# Nanobody mutants against a MerR family transcriptional regulator from Enterobacterales

Target sequence: MAYYSIGDVAERCGINPVTLRAWQRRYGLLKPQRSEGGHRLFDEEDIQRIEEIKRWISNGVPVGKVKALLETTSQDTQDDWNRLQEEDDVNSSYG

Starting nanobody, numbered sequentially along the chain: EVQLVESGGGLVQAGGSLRLSCVASGIISYRNPLAWYRQPPGNERDWVATIVRSKTFYADSVKGRFTVSRDNAKNTLYLQMNSLEPEDTATYYCWDHYREIWGQGTLVTVSS

Computed backbone of the complex, before any changes:
Amino acid sequence: MAYYSIGDVAERCGINPVTLRAWQRRYGLLKPQRSEGGHRLFDEEDIQRIEEIKRWISNGVPVGKVKALLETTSQDTQDDWNRLQEEDDVNSSYG
Amino acid sequence: EVQLVESGGGLVQAGGSLRLSCVASGIISYRNPLAWYRQPPGNERDWVATIVRSKTFYADSVKGRFTVSRDNAKNTLYLQMNSLEPEDTATYYCWDHYREIWGQGTLVTVSS
Repeated sequence: MAYYSIGDVAERCGINPVTLRAWQRRYGLLKPQRSEGGHRLFDEEDIQRIEEIKRWISNGVPVGKVKALLETTSQDTQDDWNRLQEEDDVNSSYG
Repeated sequence: EVQLVESGGGLVQAGGSLRLSCVASGIISYRNPLAWYRQPPGNERDWVATIVRSKTFYADSVKGRFTVSRDNAKNTLYLQMNSLEPEDTATYYCWDHYREIWGQGTLVTVSS
């Protein structure tokens, strides 16, 4: 799995590093891992989340509202996976 | 492909109410965020409200006056607008977040 520095992410996503730090610290939108030296390490999932945050903000949603929207959307994916597992167990018994 | 068609716009006096509808031509998952935006004359498009699953989110300027809802069986998104003010005058647009598509808009004019 590839990891990126905050500078790499800022350049790739077109976002100021100060903004990325604020999204993490002030708004709780990001949870990157940390290196032994304490530097933020972003993976591809983090970059996809950053692009999703950009989409909400570019559409005019205030940054303070984005966390709840992301969490509500992410919960849908978890619920779908759990629901599919239950249906497969019941339906597949007859094959 | 899915299309969104807004309706219900019109001329209303300040203090009045109006209900907007947005009908989708195909099935849209209730997990897909659907939203209302508005574009005042000569201004940029502003976010108004979003519904995803059963949770609703509002711009501060409309909270308490506007209610977003959806009827999943009819693939229809609604915006109930109460206590309308002249500043609510705008073209209102329906937005499908996952597909990134807009409706054509419906004009709301609030006279003083």

All structures and outcomes below came from computational prediction, and none was measured in an assay.

## Mutant 1: R31N and F57L

With R31N in CDR1 and F57L in CDR2, the modelled interface deteriorated relative to the starting design. Binder R31 had no stable contact, whereas F57 had rested against A68 and L69 on a target helix. The mutant could not be placed reliably, and the effects of the two changes could not be separated.

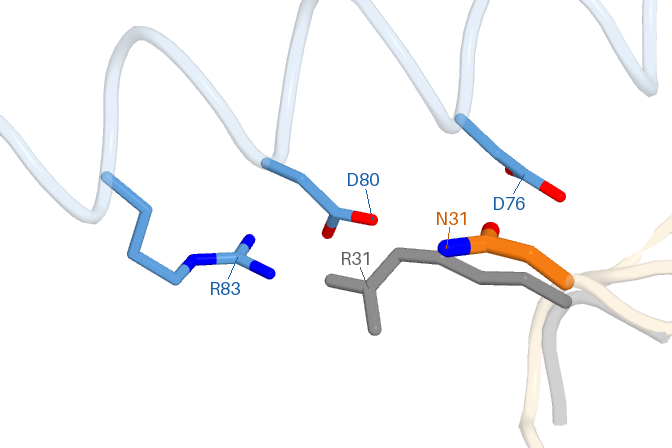
R31N overlaid on the earlier pose, with the old side chain in gray, the new one in orange and target D76, D80 and R83 in blue. Throughout, dashed lines are the polar contacts of just the one model drawn; the text counts only contacts that most of the models share.

## Mutant 2: P33Y and T50L

Combining P33Y in CDR1 with T50L in CDR2 made the modelled interface deteriorate sharply. Binder P33 had lain against target W56, and T50 against target W56 and L69. Both replacements were bulkier and may have crowded this hydrophobic patch, although no dependable pose emerged to show it.

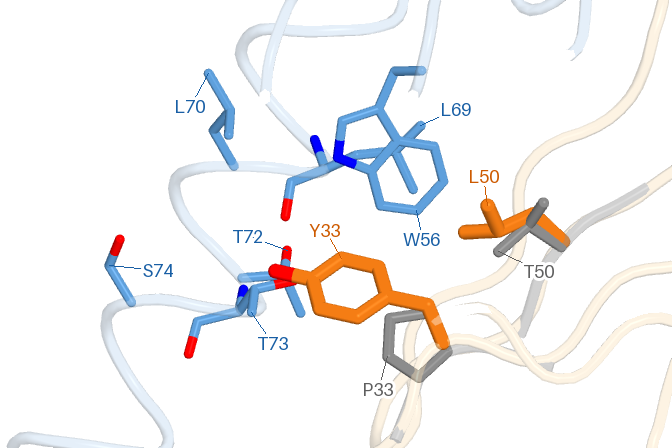
P33Y and T50L overlaid on the earlier pose, near target W56, L69, T72 and T73.

## Mutant 3: F57M

F57M alone caused a large deterioration of the modelled interface. The phenylalanine had covered target A68 and L69, while the methionine mutant found no trustworthy placement. Both side chains are nonpolar, so hydrophobicity alone appeared insufficient here, and shape or flexibility may have mattered.

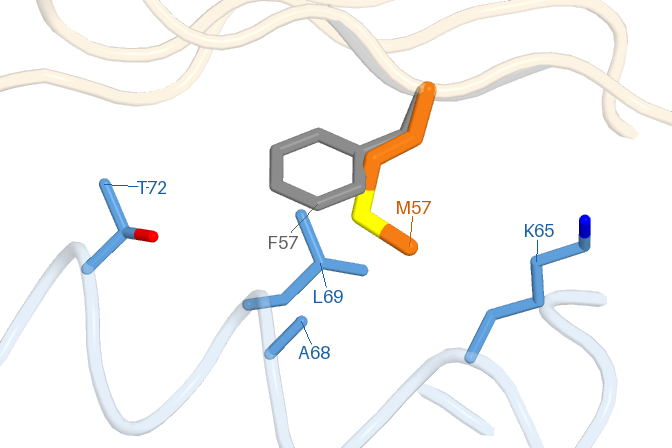
F57M overlaid on the earlier pose, beside target K65, A68, L69 and T72.

## Mutant 4: E100Y

The modelled interface deteriorated with E100Y in CDR3. The glutamate had formed a salt bridge with target R55, and the tyrosine instead lay against that arginine and hydrogen-bonded to it. Binder H97 also lost its backbone hydrogen bond to target R55. The new contacts probably did not repay these combined losses.

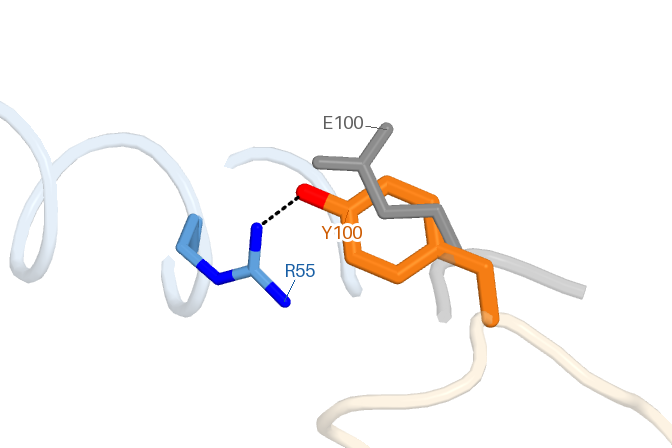
E100Y beside target R55.

## Mutant 5: R31G

R31G led to a deterioration of the modelled interface. Neither the arginine nor the glycine held a stable contact with the target, yet the binder changed position. Direct contacts did not explain the result, and an effect on the conformation of CDR1 was one possibility.

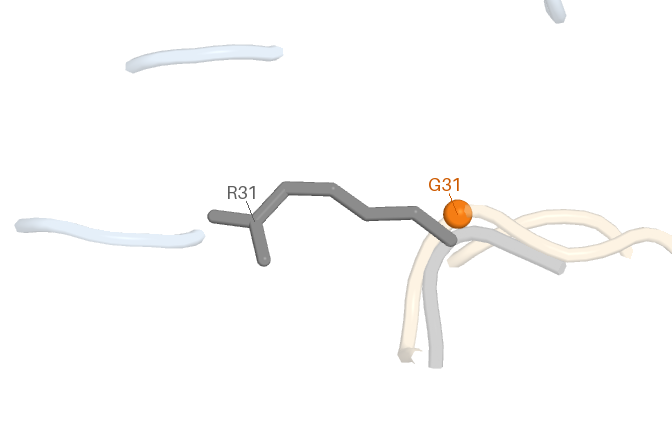
R31G with the old binder overlaid on the new pose and no target residue near enough to be drawn.

## Mutant 6: Y98A

Y98A in CDR3 left the modelled interface essentially unchanged. The tyrosine had leaned on target T73, and the alanine made no lasting contact. The pose moved, bringing binder R31 against target L84. Either the aromatic ring contributed little or the rearrangement offset its loss, and the starting design remained the current lead.

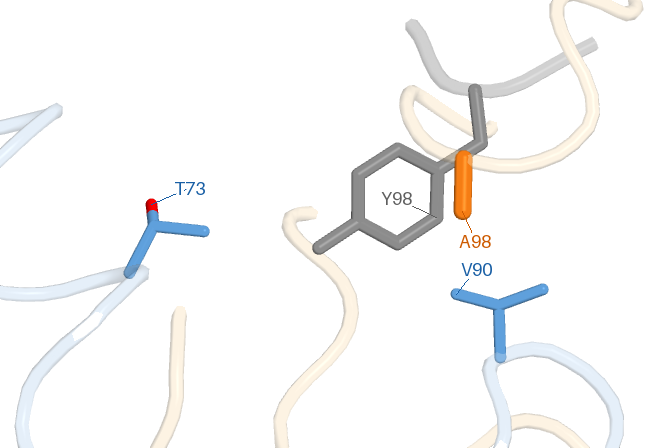
Y98A with target T73 and V90.

## Mutant 7: R31H

When R31H was introduced, the modelled interface deteriorated. Like the arginine, the histidine did not engage the target consistently, and the binder settled differently. As with glycine, the contacts offered no explanation.

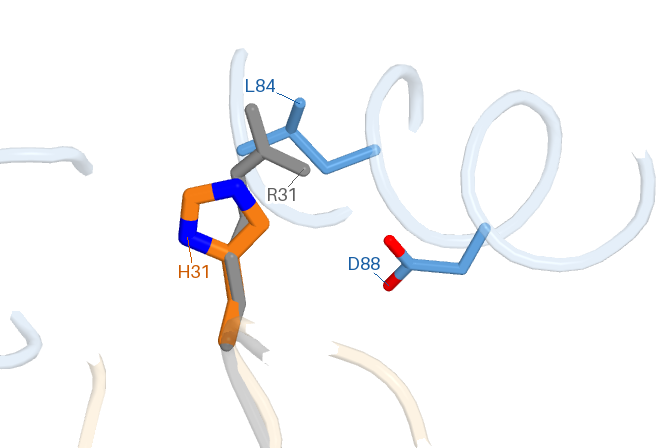
R31H near target L84 and D88, with the old binder overlaid on the new pose.

## Mutant 8: H97W

The CDR3 change H97W made the modelled interface deteriorate. The histidine had hydrogen-bonded to target E52, bonded through its backbone to target R55, and nestled against target R55 and W56. The mutant's placement was uncertain, but a larger indole ring may have been unable to reproduce this close polar fit.

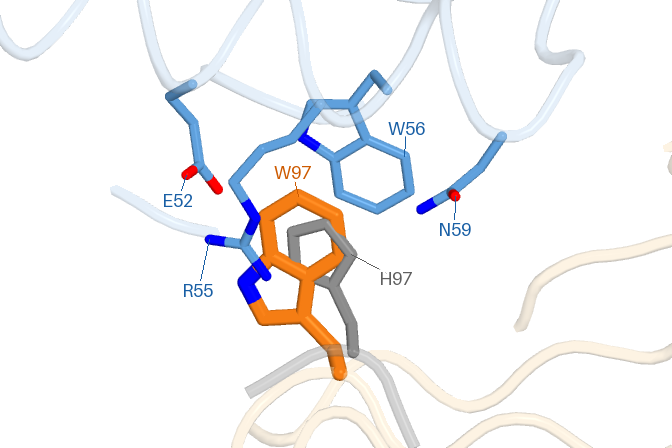
H97W overlaid on the earlier pose, among target E52, R55, W56 and N59.

## Mutant 9: R31D

Deterioration of the modelled interface followed R31D. Where the arginine had no regular partner, the aspartate sat close to the similarly charged target D80. The pose moved, and binder H97 lost its backbone hydrogen bond to target R55. Repulsion may have contributed, but glycine and histidine had also fared poorly, suggesting a broader cost to replacing this arginine.

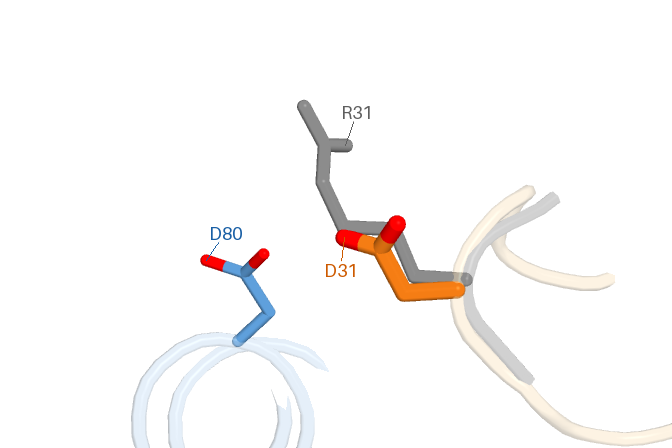
R31D near target D80, with the old binder overlaid on the new pose.

## Mutant 10: F57L and W95N

Pairing F57L with the CDR3 change W95N improved the modelled interface greatly, and this mutant became the current lead. Binder L57 kept the phenylalanine's contacts with target A68 and L69 and also reached target T72. Binder W95 had pressed against target N59, which the smaller asparagine only grazed.

The binder repositioned, and its framework engaged the target differently. Binder Y37 gave up its hydrogen bond to the backbone of target N59 and settled against target G60 and V61, while binder R45 took up a bond to the N59 backbone. Binder T50 lost contact with target W56. Removing the bulky tryptophan may have allowed this reseating, but neither change was tested alone, so the gain belonged to the pair.

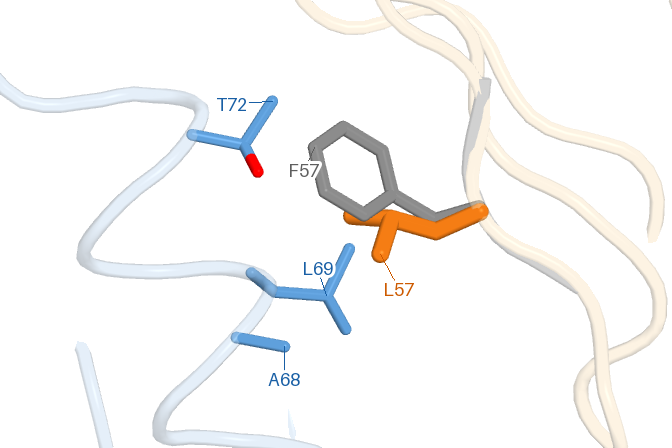
F57L beside target A68, L69 and T72, with the old binder overlaid on the new pose.

## Mutant 11: R53E and L57R

Against the new current lead, the CDR2 changes R53E and L57R produced a severe deterioration of the modelled interface. Binder R53 had hydrogen-bonded to the backbone of target T72, and L57 had covered target A68, L69 and T72. No reliable pose was obtained. Glutamate cannot donate such a bond from its side chain, and arginine would bring charge to a largely nonpolar patch, so either change could have been responsible.

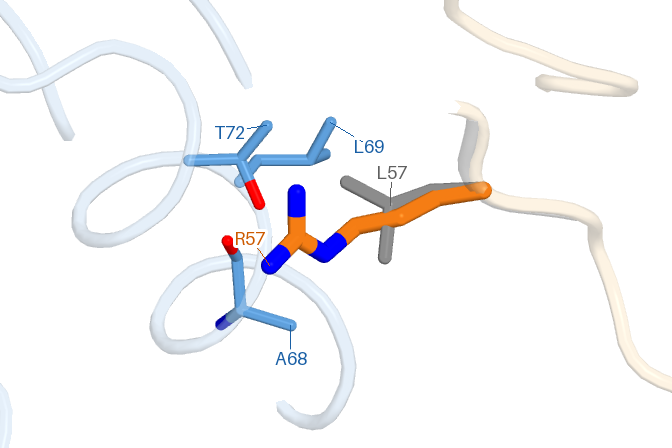
L57R overlaid on the earlier pose, beside target A68, L69 and T72.

## Mutant 12: N95W and Y98S

The modelled interface deteriorated steeply when N95W was combined with Y98S. Binder N95 had only brushed target N59, and Y98 had been similarly marginal against target E52, R55 and T73. The mutant could not be positioned with confidence. The returning tryptophan may have obstructed the new seating, although a contribution from the serine could not be excluded.

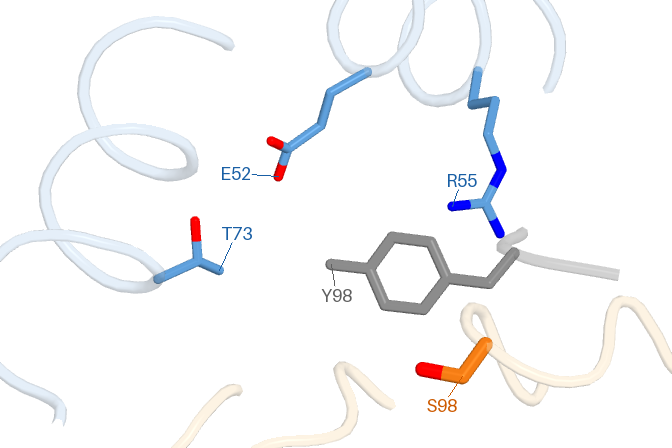
Y98S with target E52, R55 and T73.

## Mutant 13: E100Y

On the current lead, E100Y left the modelled interface about level and was not carried forward. The tyrosine again replaced a salt bridge to target R55 with a hydrogen bond, while staying against that side chain. This time no loss of the binder H97 backbone bond was seen, which may explain why the same change was better tolerated than in the starting design.

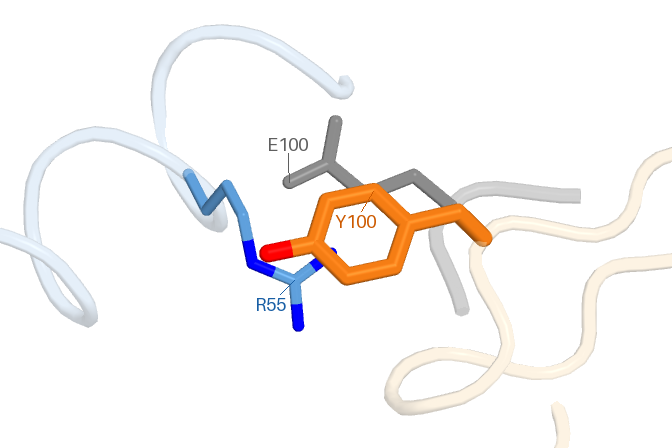
E100Y next to target R55.

## Mutant 14: T50Y and R53H

Together, T50Y and R53H made the modelled interface deteriorate. The tyrosine retained the threonine's contact with target L69, hydrogen-bonded to its backbone and reached target T72. The histidine, however, lost the arginine's bond to the target T72 backbone and found no replacement. As the pose moved, binder V52 left target T73 and binder L57 left target T72. The local gain at position 50 was apparently outweighed by losses across CDR2.

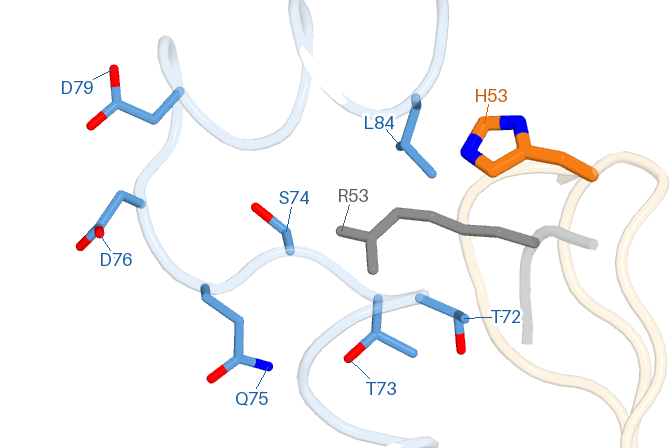
R53H near target T72, T73, D76 and D79.

## Mutant 15: L57V

Shortening the side chain with L57V brought a deterioration of the modelled interface. Valine still met target L69 and T72 but no longer reached target A68. Binder T50 regained contact with target W56, which did not compensate. In this pose, leucine's extra length seemed useful for spanning the helix surface.

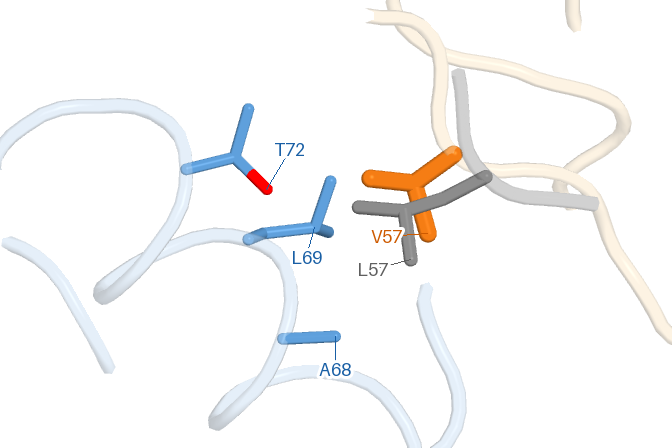
L57V beside target A68, L69 and T72.

## Mutant 16: R31K and L57W

R31K with L57W also caused the modelled interface to deteriorate. In the current lead, binder R31 formed a salt bridge with target D80, whereas the lysine paired with target D76. The tryptophan touched target A68, L69 and T72, as leucine had. Binder R45 gained a hydrogen bond to the backbone of target S58, but binder W47 lost target L69 and binder V52 lost target T73. The larger ring may have displaced its neighbors, though the lysine's share was unresolved.

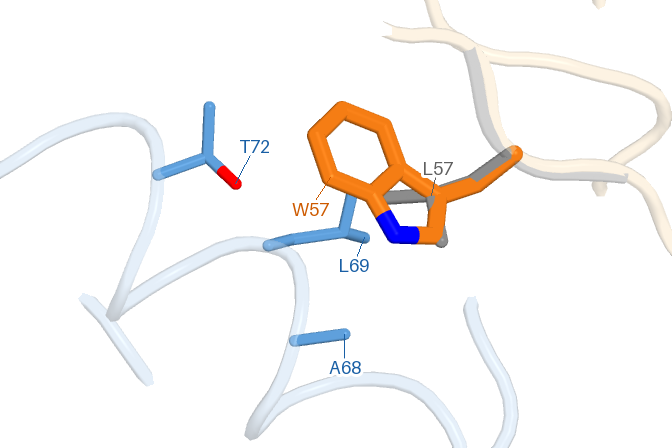
L57W beside target A68, L69 and T72, with the old binder overlaid on the new pose.

## Mutant 17: S54D

The modelled interface held steady with S54D in CDR2. Neither serine nor aspartate made a persistent contact, so the added charge probably had little to act on. The current lead was retained.

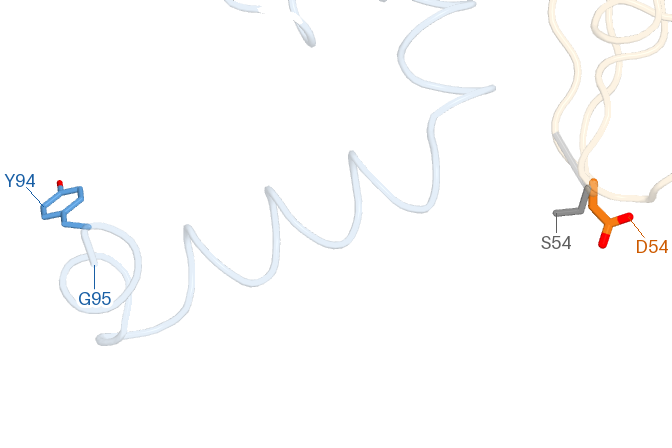
S54D with target Y94 and G95.

## Mutant 18: Y30H

Y30H in CDR1 made no appreciable difference to the modelled interface and was not kept. The tyrosine had skimmed target R83, and the histidine skimmed target D80. Exchanging one glancing contact for another was consistent with a peripheral role.

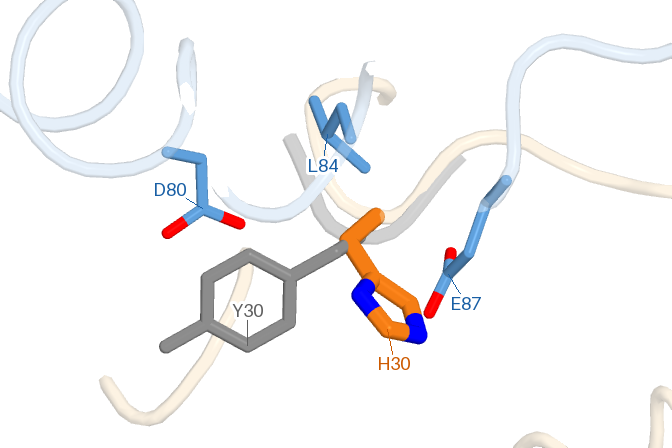
Y30H near target D80, L84 and E87, with the old binder overlaid on the new pose.

## Mutant 19: Y98T

With Y98T, the modelled interface improved, and the mutant became the current lead. The tyrosine had made only faint contact with target E52, R55 and T73, and the threonine had no stable partner, so its own contacts did not explain the gain. Size alone was not a clear explanation either, since alanine had been neutral in the starting design and serine had appeared only in a much poorer double mutant. An indirect effect on CDR3 remained possible.

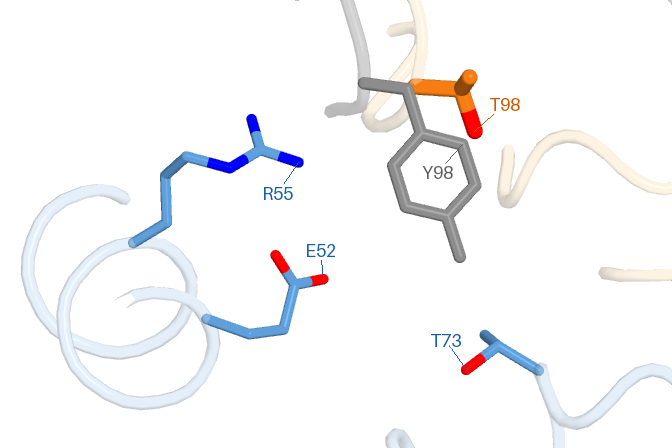
Y98T with target E52, R55 and T73.

## The final design

The best design overall carried F57L, W95N and Y98T. Its modelled interface was greatly improved over the start, although it was predicted with only moderate confidence.

Final sequence: EVQLVESGGGLVQAGGSLRLSCVASGIISYRNPLAWYRQPPGNERDWVATIVRSKTLYADSVKGRFTVSRDNAKNTLYLQMNSLEPEDTATYYCNDHTREIWGQGTLVTVSS

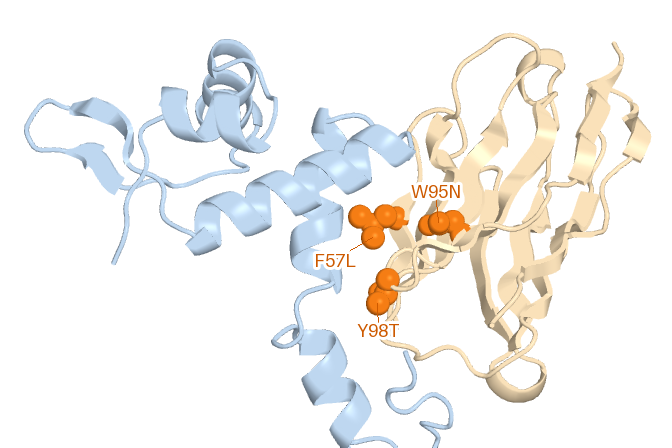
The final complex, with the target in pale blue, the binder in pale orange and the side chains that differ from the start as orange spheres.

## What the predictions favor

The predictions favored compact, largely nonpolar coverage of the target helix bearing A68, L69 and T72, supplied by binder T50, V52 and L57. Alongside N95, leucine at position 57 did better than valine, and no mutant carrying methionine, arginine or tryptophan there helped. Binder P33 lay against target W56 and T73, and both mutants that included a bulkier residue at position 50 deteriorated.

At target N59 and the adjoining G60–P62 loop, the favored pose relied on the binder framework: aromatic Y37, W47 and W102 for packing, and R45 for a hydrogen bond to the target backbone. This seating arose with a small polar residue at binder position 95, paired with L57.

Complementary polar groups surrounded these surfaces. Binder H97 hydrogen-bonded to target E52 and R55, and binder D60 paired with target K65. Binder E100 paired with target R55, though tyrosine was tolerated there in the later pose. Binder R53 bonded to the backbone of target T72 and T73 and formed a salt bridge with target D80.

The predictions also favored threonine at binder position 98 and keeping R31, although neither had a stable contact in the final model. Binder positions 30 and 54 each accepted the one change tried. They argued against tryptophan at binder position 97, against restoring it at 95 together with S98, and against an acidic residue at position 31, near target D80.